# Editing a minibinder against an Actinoallomurus enzyme

The target was a mycothiol-dependent enzyme of the maleylpyruvate isomerase family from Actinoallomurus, or possibly one domain of it.

Target sequence: MEPSDFLARLRAESAHIAAFAADRDLGAPVPTCPGMNVGDLVRHLGSVYLAVIDWVHAQSRPDDWDRTPPDGDVIRWFRACAAELHDELSRRPVDEPCDTWSPDDRTIGFWWRRMAHETTVHRVDVEAAYGPIGPVDAEFAADGADEVLSLYLVRRFGRRDRGRPAAVRTVGVAAGSRVWRVTIGPASAEVISELPDDADAVVIGDPVPVYLWLWGRRGDDAVRVRGDRAAADDLRAALAAATD

Starting binder, 72 residues: LKEKKGPYSEEENQEAIDEFERLINAAADTKTNVELQAMLFDYIAKFPALSKSTKRRMWQILLEVKEEKAKQ

Modelled complex:
Amino acid sequence: MEPSDFLARLRAESAHIAAFAADRDLGAPVPTCPGMNVGDLVRHLGSVYLAVIDWVHAQSRPDDWDRTPPDGDVIRWFRACAAELHDELSRRPVDEPCDTWSPDDRTIGFWWRRMAHETTVHRVDVEAAYGPIGPVDAEFAADGADEVLSLYLVRRFGRRDRGRPAAVRTVGVAAGSRVWRVTIGPASAEVISELPDDADAVVIGDPVPVYLWLWGRRGDDAVRVRGDRAAADDLRAALAAATD
Amino acid sequence: LKEKKGPYSEEENQEAIDEFERLINAAADTKTNVELQAMLFDYIAKFPALSKSTKRRMWQILLEVKEEKAKQ
Repeated sequence: MEPSDFLARLRAESAHIAAFAADRDLGAPVPTCPGMNVGDLVRHLGSVYLAVIDWVHAQSRPDDWDRTPPDGDVIRWFRACAAELHDELSRRPVDEPCDTWSPDDRTIGFWWRRMAHETTVHRVDVEAAYGPIGPVDAEFAADGADEVLSLYLVRRFGRRDRGRPAAVRTVGVAAGSRVWRVTIGPASAEVISELPDDADAVVIGDPVPVYLWLWGRRGDDAVRVRGDRAAADDLRAALAAATD
Repeated sequence: LKEKKGPYSEEENQEAIDEFERLINAAADTKTNVELQAMLFDYIAKFPALSKSTKRRMWQILLEVKEEKAKQ
């Protein structure tokens, strides 16, 4: 993935969400986000966009992430939030120093990647409310599998004391040409981009099915599991906790 | 190649590479990429004492076969 591909993806996916949802019942429940309807999800994503803009401006994490549209037209408001976010991110060089929640990537390029994936996963959520999920680019999905493992699992491991296995598990993930060795234990997670030649289980698939499985948006029929399925289940539970 | 618990010799590791290459090439036209990947992990699980470099070479062979298959 080239860095500019993330900005192009963000723009395309946010525009798709707005156009797709505009002609549909916003009261429809989102099966992949229990307790939310489509209107709630679009409001949530717009609020995330405004919070990221505030984070970039202040160079610190904002306290307030919950935002209210100024009127009842959540789709028009979301379009405005998306346009503002794209403008904020696209006018800066990718390597510009920027505060983030990752100790490993303190550049504006972190937000390009993070917002592209945030938007794409929620595009899948919006579509799932009404029928089949639309396509996701395979190379982008492979990058997303890396992001959810290397960033979310590691940095948000055991959120609210959930998703901690009782014993150490080594789980391989193989998505197209990409592989990871994941070690999860009672206290922490570690992810290495390395052939998982000694894993308790290996989760195997094409990039898009694995990406969506790691995000909990596809079930076990999306992937093939070799070895100890309980270890793969432990990885899925740890990811569910980490991605909240 | 025969299953064993101890380390394989350099010659046995090469035998494993050659055998895997034959297996993966024979399957390339009839198996999906996911099935080919599963063949790799099944082979590794059967012969866990193979060296890390041998397993990495098998991974590289798999990627080459998948790439060649994609050109067809």

The site was a patch of strands and loops, where the target's nonpolar Ala174, Val179, Leu195, Pro196, Val202 and Ile204 lay near charged Asp197, Arg224 and Arg226. The binder faced it with helices 2 and 3.

All structures and verdicts on binding were computed, not measured. Each step edited the template, meaning the best design so far, and was compared with it. Edited residues always belong to the binder.

## Step 1

Isoleucine 44 to phenylalanine and arginine 56 to methionine were evaluated together, and the prediction was strongly unfavorable. Ile44 had rested against the target's Asp197, whereas Phe44 found no stable partner. Position 56 went from grazing the target's Glu194 and Leu195 to grazing Pro196. The binder also shifted, perhaps to accommodate the larger ring, though neither edit was tested alone.

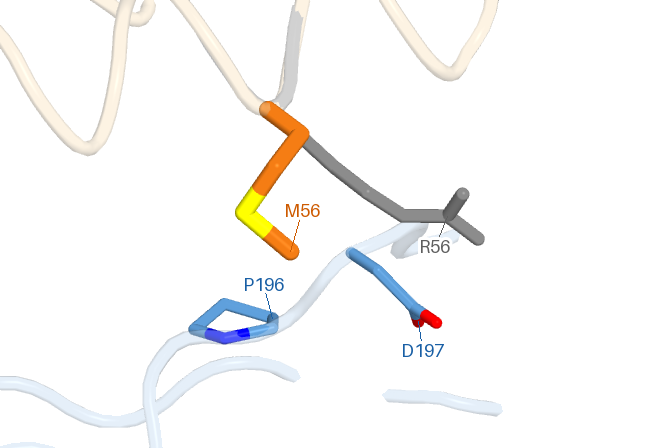
Arginine 56 to methionine near the target's Pro196 and Asp197, with the old binder overlaid on the new pose (old side chain gray, new orange, target blue). Here and below, any dashes link polar atoms that lie close in one sampled model; some don't hold up in repeat predictions, and the text doesn't count them.

## Step 2

With alanine 45 to arginine, lysine 55 to tyrosine and leucine 63 to phenylalanine, the binder was predicted to become much weaker. It could no longer be placed reliably. Ala45 had made no lasting contact, but Lys55 had lain against the target's Asp197 and Leu63 against Ser177. Rings may have fitted those polar spots poorly.

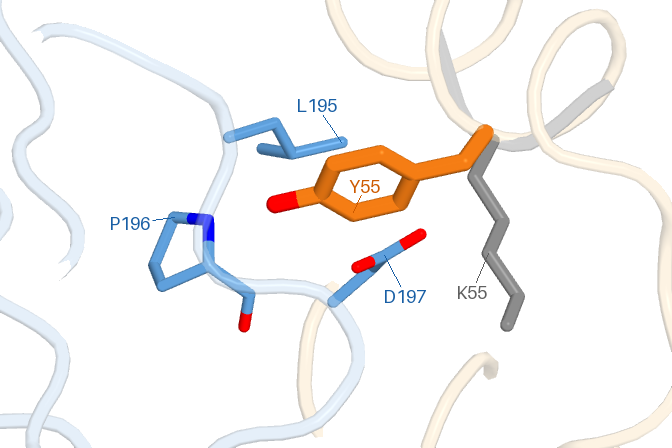
Lysine 55 to tyrosine, overlaid on the earlier pose beside the target's Leu195, Pro196 and Asp197.

## Step 3

For leucine 23 to glutamate, serine 53 to alanine and arginine 56 to histidine, the computed change in binding was an increase. Positions 23 and 53 had no steady hold on the target before or after, and His56 only brushed the target's Leu195, where Arg56 had also brushed Glu194. The contacts did not explain the gain, although alanine generally suits a helix better than serine. All three edits entered the template.

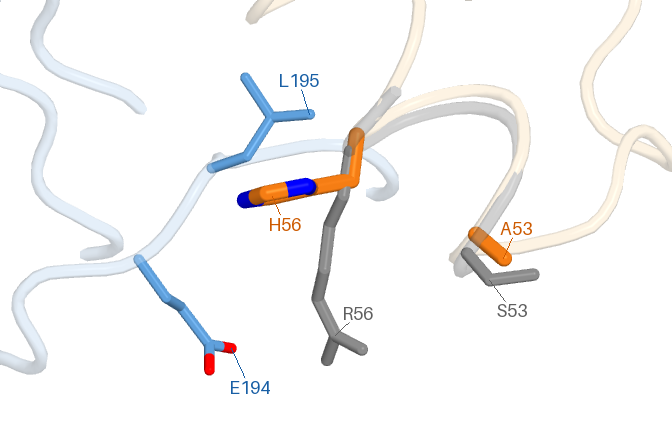
Arginine 56 to histidine and serine 53 to alanine, with the target's Glu194 and Leu195.

## Step 4

In the modelled complex, the variant with glutamine 37 to methionine, isoleucine 44 to lysine and tryptophan 59 to alanine bound far less favorably than the template. No dependable pose emerged. Gln37 had touched the target's Ile204 and Ile44 its Asp197, while Trp59 had covered Ser177, Val179 and Leu195. Alanine cannot replace that broad ring, making it my main suspect.

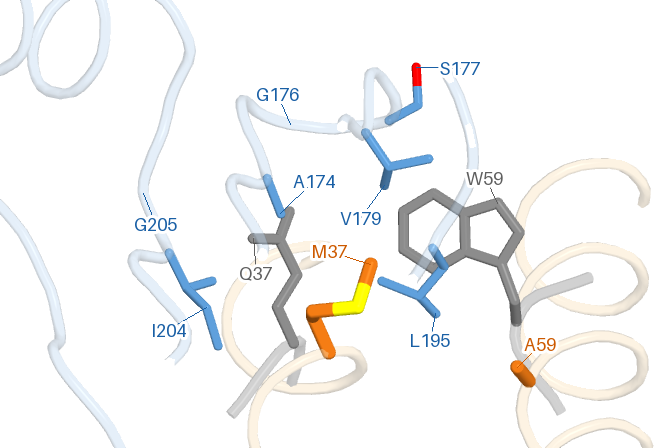
Glutamine 37 to methionine and tryptophan 59 to alanine, near the target's Ser177, Val179, Leu195 and Ile204.

## Step 5

The call for alanine 38 to glutamine, aspartate 42 to tyrosine and lysine 52 to aspartate was that predicted binding went sharply down. The binder's position became uncertain. Ala38 had only skimmed the target, but Asp42 had formed a salt bridge with the target's Arg226, and Lys52 another with Asp197. The edits removed both charge pairings and probably set acid against acid.

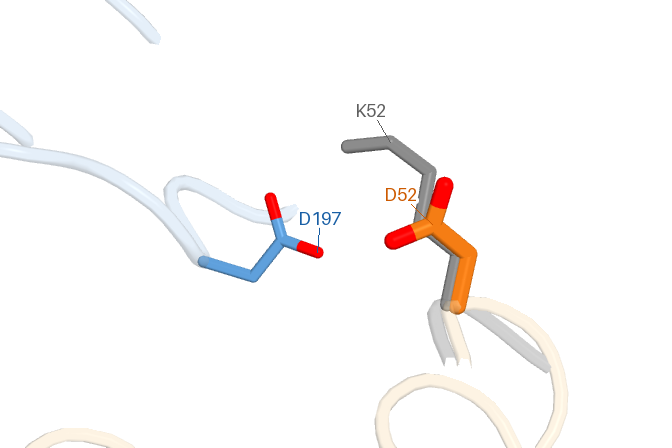
Lysine 52 to aspartate, overlaid on the earlier pose beside the target's Asp197.

## Step 6

Valine 34 to isoleucine, phenylalanine 41 to tryptophan and lysine 55 to arginine were assessed together, and the forecast was strongly unfavorable. No trustworthy pose remained. Val34 had met the target's Gly205 and Arg224, and Lys55 its Asp197. Phe41 had nestled among Ala174, Leu195, Pro196, Val202 and Ile204. All three replacements were larger, so crowding was plausible.

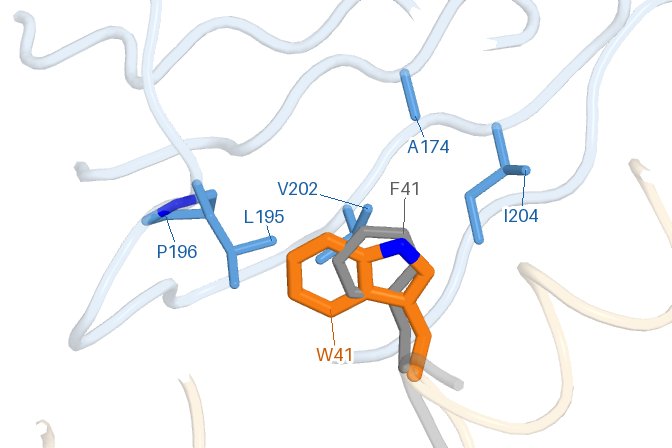
Phenylalanine 41 to tryptophan among the target's Ala174, Leu195, Pro196, Val202 and Ile204.

## Step 7

Once glutamine 37 to tryptophan and phenylalanine 41 to isoleucine were introduced, the binder was expected to be far weaker. Trp37 kept the target's Ile204, added Ala174 and Val179, and hydrogen-bonded to the Gly176 backbone. Ile41 kept Val202 and Ile204 and reached Arg226, but let go of Ala174, Leu195 and Pro196.

Elsewhere, the binder's Ile44 gained Leu195 and Lys55 formed a salt bridge with Asp197, while Trp59 lost Ser177. The new contacts apparently could not make up for the disrupted packing.

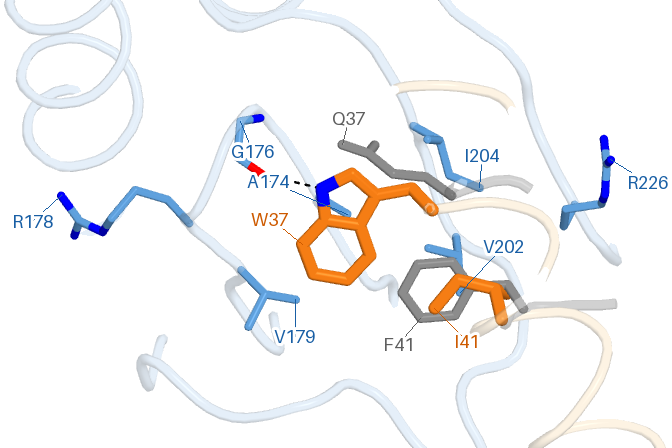
Phenylalanine 41 to isoleucine and glutamine 37 to tryptophan, with the target's Ala174, Gly176, Val179, Val202, Ile204 and Arg226.

## Step 8

For lysine 5 to serine, the predicted change in binding was a decrease. Neither side chain at this loop position touched the target consistently, so the contacts offered no explanation.

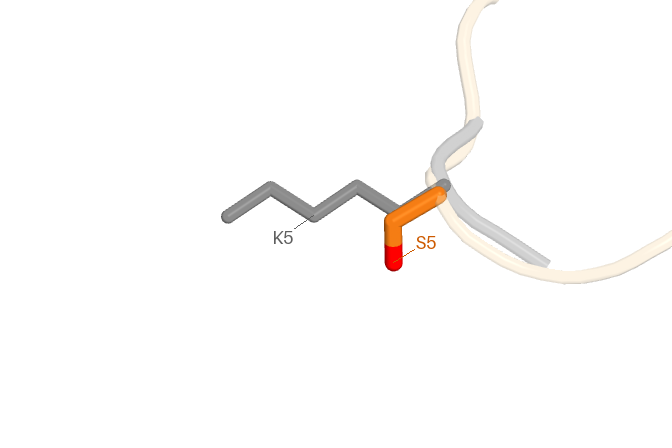
Lysine 5 to serine, with no target residue close enough to draw.

## Step 9

The variant with valine 34 to serine and leucine 63 to tyrosine was modelled as binding much less favorably than the template. Its placement was unreliable. Serine offered less nonpolar surface where Val34 had met the target's Gly205 and Arg224, and tyrosine added bulk where Leu63 had met Ser177. Either could have been responsible.

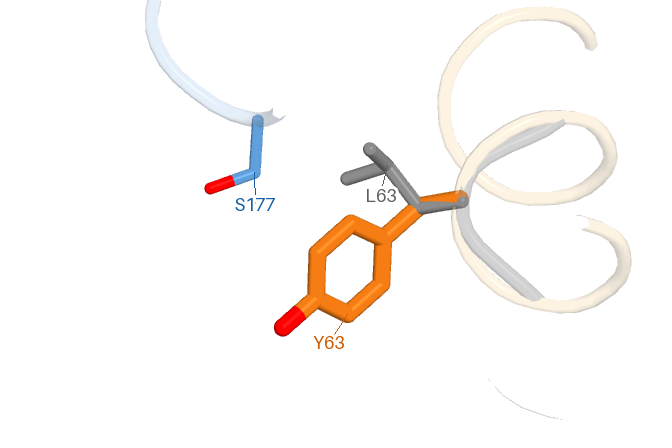
Leucine 63 to tyrosine, overlaid on the earlier pose beside the target's Ser177.

## Step 10

For glutamate 35 to aspartate, the call was that predicted binding went up. Both acids formed a salt bridge with the target's Arg224, and the binder's Gln37 now hydrogen-bonded to the backbone of the target's Gly205. The shorter, less flexible acid may have held the same pairing at a smaller cost in lost motion. Asp35 joined the template.

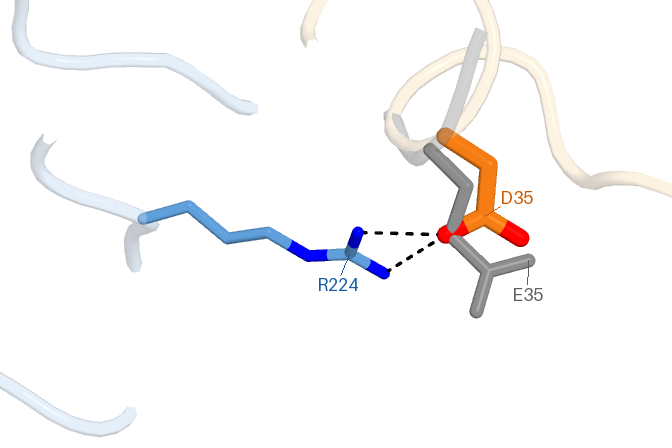
Glutamate 35 to aspartate beside the target's Arg224.

## Step 11

Alanine 38 to lysine was evaluated, and the prediction was heavily unfavorable. Ala38 had lightly touched the target's Ile204, Arg224 and Arg226. Lys38 leaned on Ile204 alone, and the binder's Gln37 lost its hydrogen bond. A long, positive side chain probably sat badly beside two arginines.

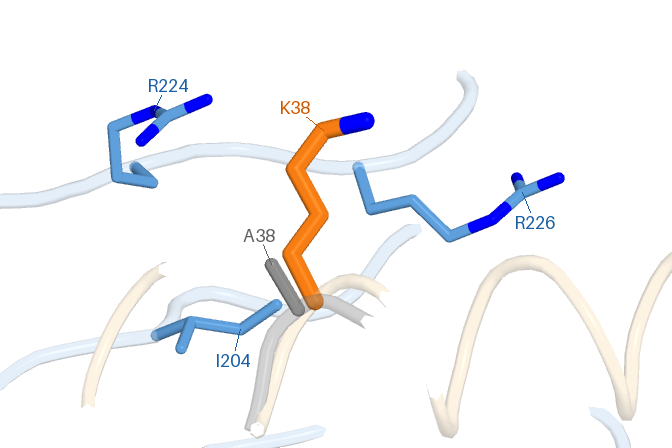
Alanine 38 to lysine near the target's Ile204, Arg224 and Arg226.

## Step 12

With lysine 55 to glutamate, the binder was predicted to be much weaker. Glu55 still lay against the target's Asp197, but now brought a negative charge close to another, which suggested repulsion. The binder's Gln37 again lost its hydrogen bond.

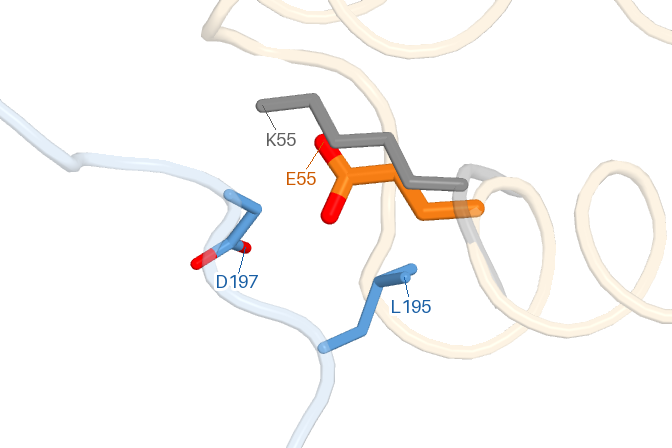
Lysine 55 to glutamate near the target's Leu195 and Asp197.

## Step 13

The computed effect of aspartate 35 to histidine was a decrease in binding. The salt bridge with the target's Arg224 gave way to a glancing contact. Since both glutamate and aspartate had made that bridge, the mostly neutral histidine probably lacked the charge this position favored.

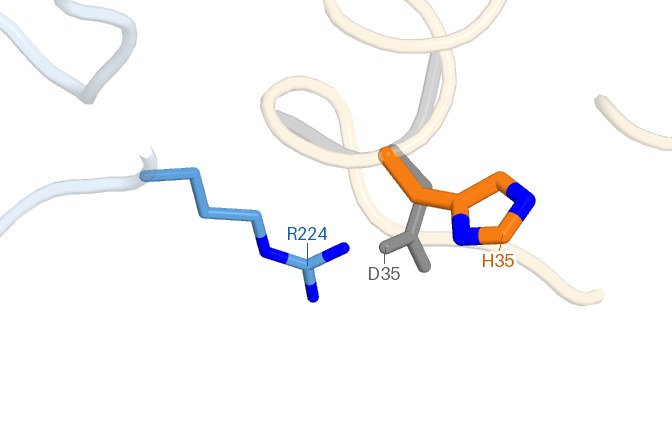
Aspartate 35 to histidine beside the target's Arg224.

## Step 14

In the model, the variant with serine 9 to threonine and lysine 66 to arginine bound about as favorably as the template. Loop position 9 still had no regular partner. Arg66 kept lysine's hydrogen bond to the backbone of the target's Gly176 and added some packing there. Gln37's hydrogen bond disappeared at no evident net cost, so its loss alone probably did not explain steps 11 and 12. The template stayed unchanged.

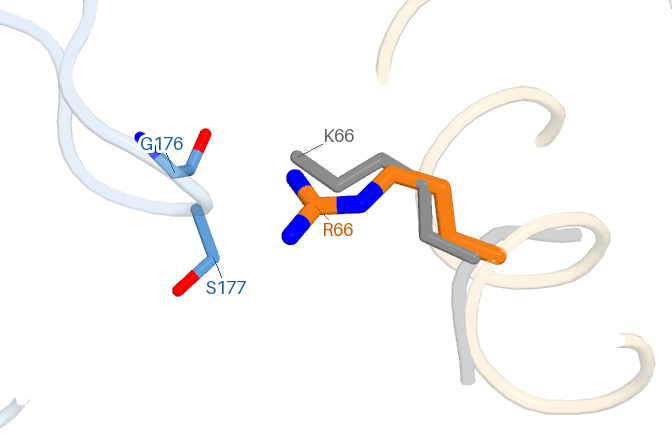
Lysine 66 to arginine near the target's Gly176 and Ser177.

## Step 15

The call for glutamine 37 to threonine with alanine 38 to valine was that expected binding went up. Thr37 stayed against the target's Ile204 without the hydrogen bond to Gly205. Val38 settled against Ile204, Arg224 and Arg226, which alanine had only skimmed, while the binder's Val34 stopped packing against Arg224 and Asp42 against Arg226.

A compact, uncharged side chain plausibly filled a gap at position 38, though the credit could not be divided. Both edits were carried forward.

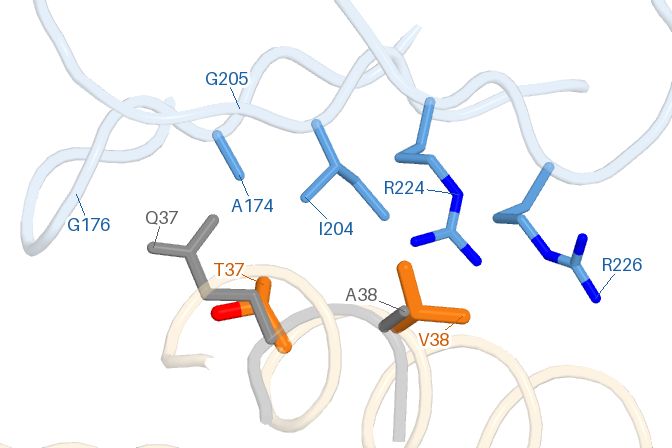
Glutamine 37 to threonine and alanine 38 to valine, with the target's Ile204, Gly205, Arg224 and Arg226.

## Step 16

Valine 34 to methionine, phenylalanine 41 to leucine and leucine 63 to methionine were judged together, and the prediction was strongly unfavorable. Position 34 moved from the target's Gly205 and Asp206 to Ile204 and Arg224, while Met63 kept Ser177. Leu41 gave up Leu195 and Pro196 for Arg226, with which it also made a backbone hydrogen bond.

The binder's Val38 lost Ile204 and Arg226, and Lys52 lost its salt bridge, suggesting a disturbance across both helices.

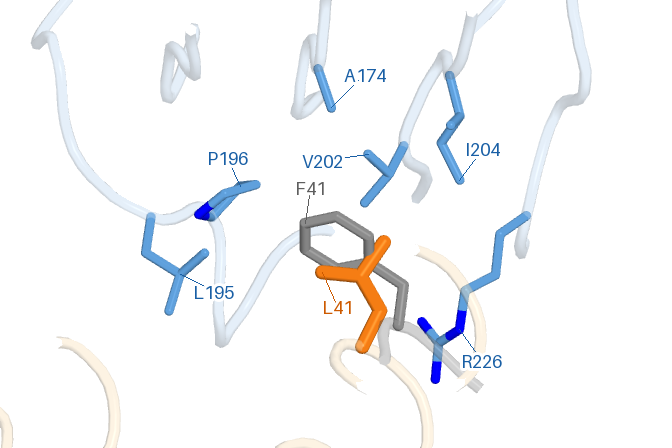
Phenylalanine 41 to leucine among the target's Leu195, Pro196, Val202, Ile204 and Arg226.

## Step 17

Once phenylalanine 41 to leucine and lysine 55 to arginine were introduced, the binder was computed to be far weaker. Arg55 added a salt bridge with the target's Asp197, but the binder's Lys52 lost its own and Val38 lost Ile204. Leu41 again traded Leu195 and Pro196 for Arg226, much as isoleucine had. That recurring pattern suggested that smaller aliphatic side chains could not span the nonpolar patch.

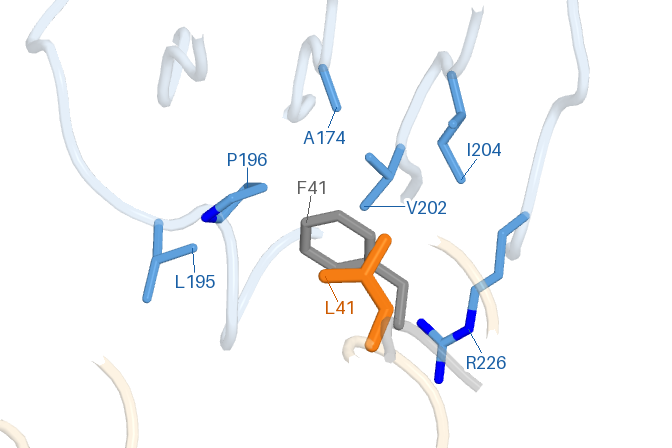
Phenylalanine 41 to leucine, with the target's Ala174, Leu195, Pro196, Val202, Ile204 and Arg226.

## Step 18

For valine 38 to tryptophan with tryptophan 59 to valine, the predicted change in binding was a large decrease. No credible pose was found. Trp38 may have overfilled the space by the target's Ile204, Arg224 and Arg226, while Val59 was probably too small to cover Ser177, Val179 and Leu195.

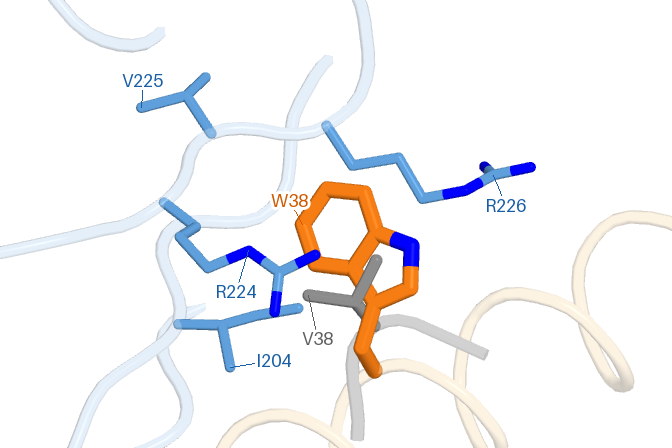
Valine 38 to tryptophan near the target's Ile204, Arg224 and Arg226.

## What this target wants from a binder

The best design came from step 15, with a confidently modelled interface and far better predicted binding than the start. It carried the new residues Glu23, Asp35, Thr37, Val38, Ala53 and His56.

Final binder: LKEKKGPYSEEENQEAIDEFEREINAAADTKTNVDLTVMLFDYIAKFPALSKATKHRMWQILLEVKEEKAKQ

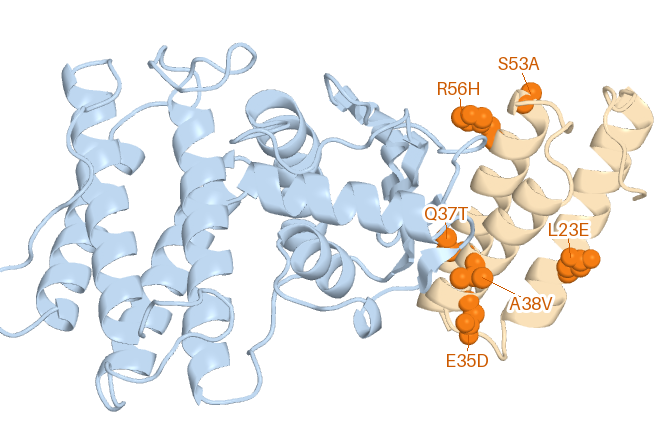
The final complex, with the target pale blue, the binder pale orange and side chains that differ from the start as orange spheres.

The predictions favored an aromatic center: the binder's Phe41 on the target's Leu195, Pro196, Val202 and Ile204, and Trp59 on Ser177, Val179 and Leu195. Every variant replacing either fared much worse, though always alongside other edits. Around them, the best design placed compact side chains at 34, 37 and 38 along the target's Ile204 to Asp206, with Ile44 against Asp197, His56 against Leu195 and Leu63 against Ser177.

The predictions also favored complementary charges: Asp35 and Asp42 facing the target's Arg224 and Arg226, and Lys52 and Lys55 facing Asp197. Either lysine or arginine at 66 could reach the Gly176 backbone.

The clearest things to avoid, isolated by single edits, were lysine at 38, glutamate at 55 and giving up the acid at 35. Combined edits also argued, less directly, against new bulky rings at the interface and against trading the central packing for extra contacts elsewhere.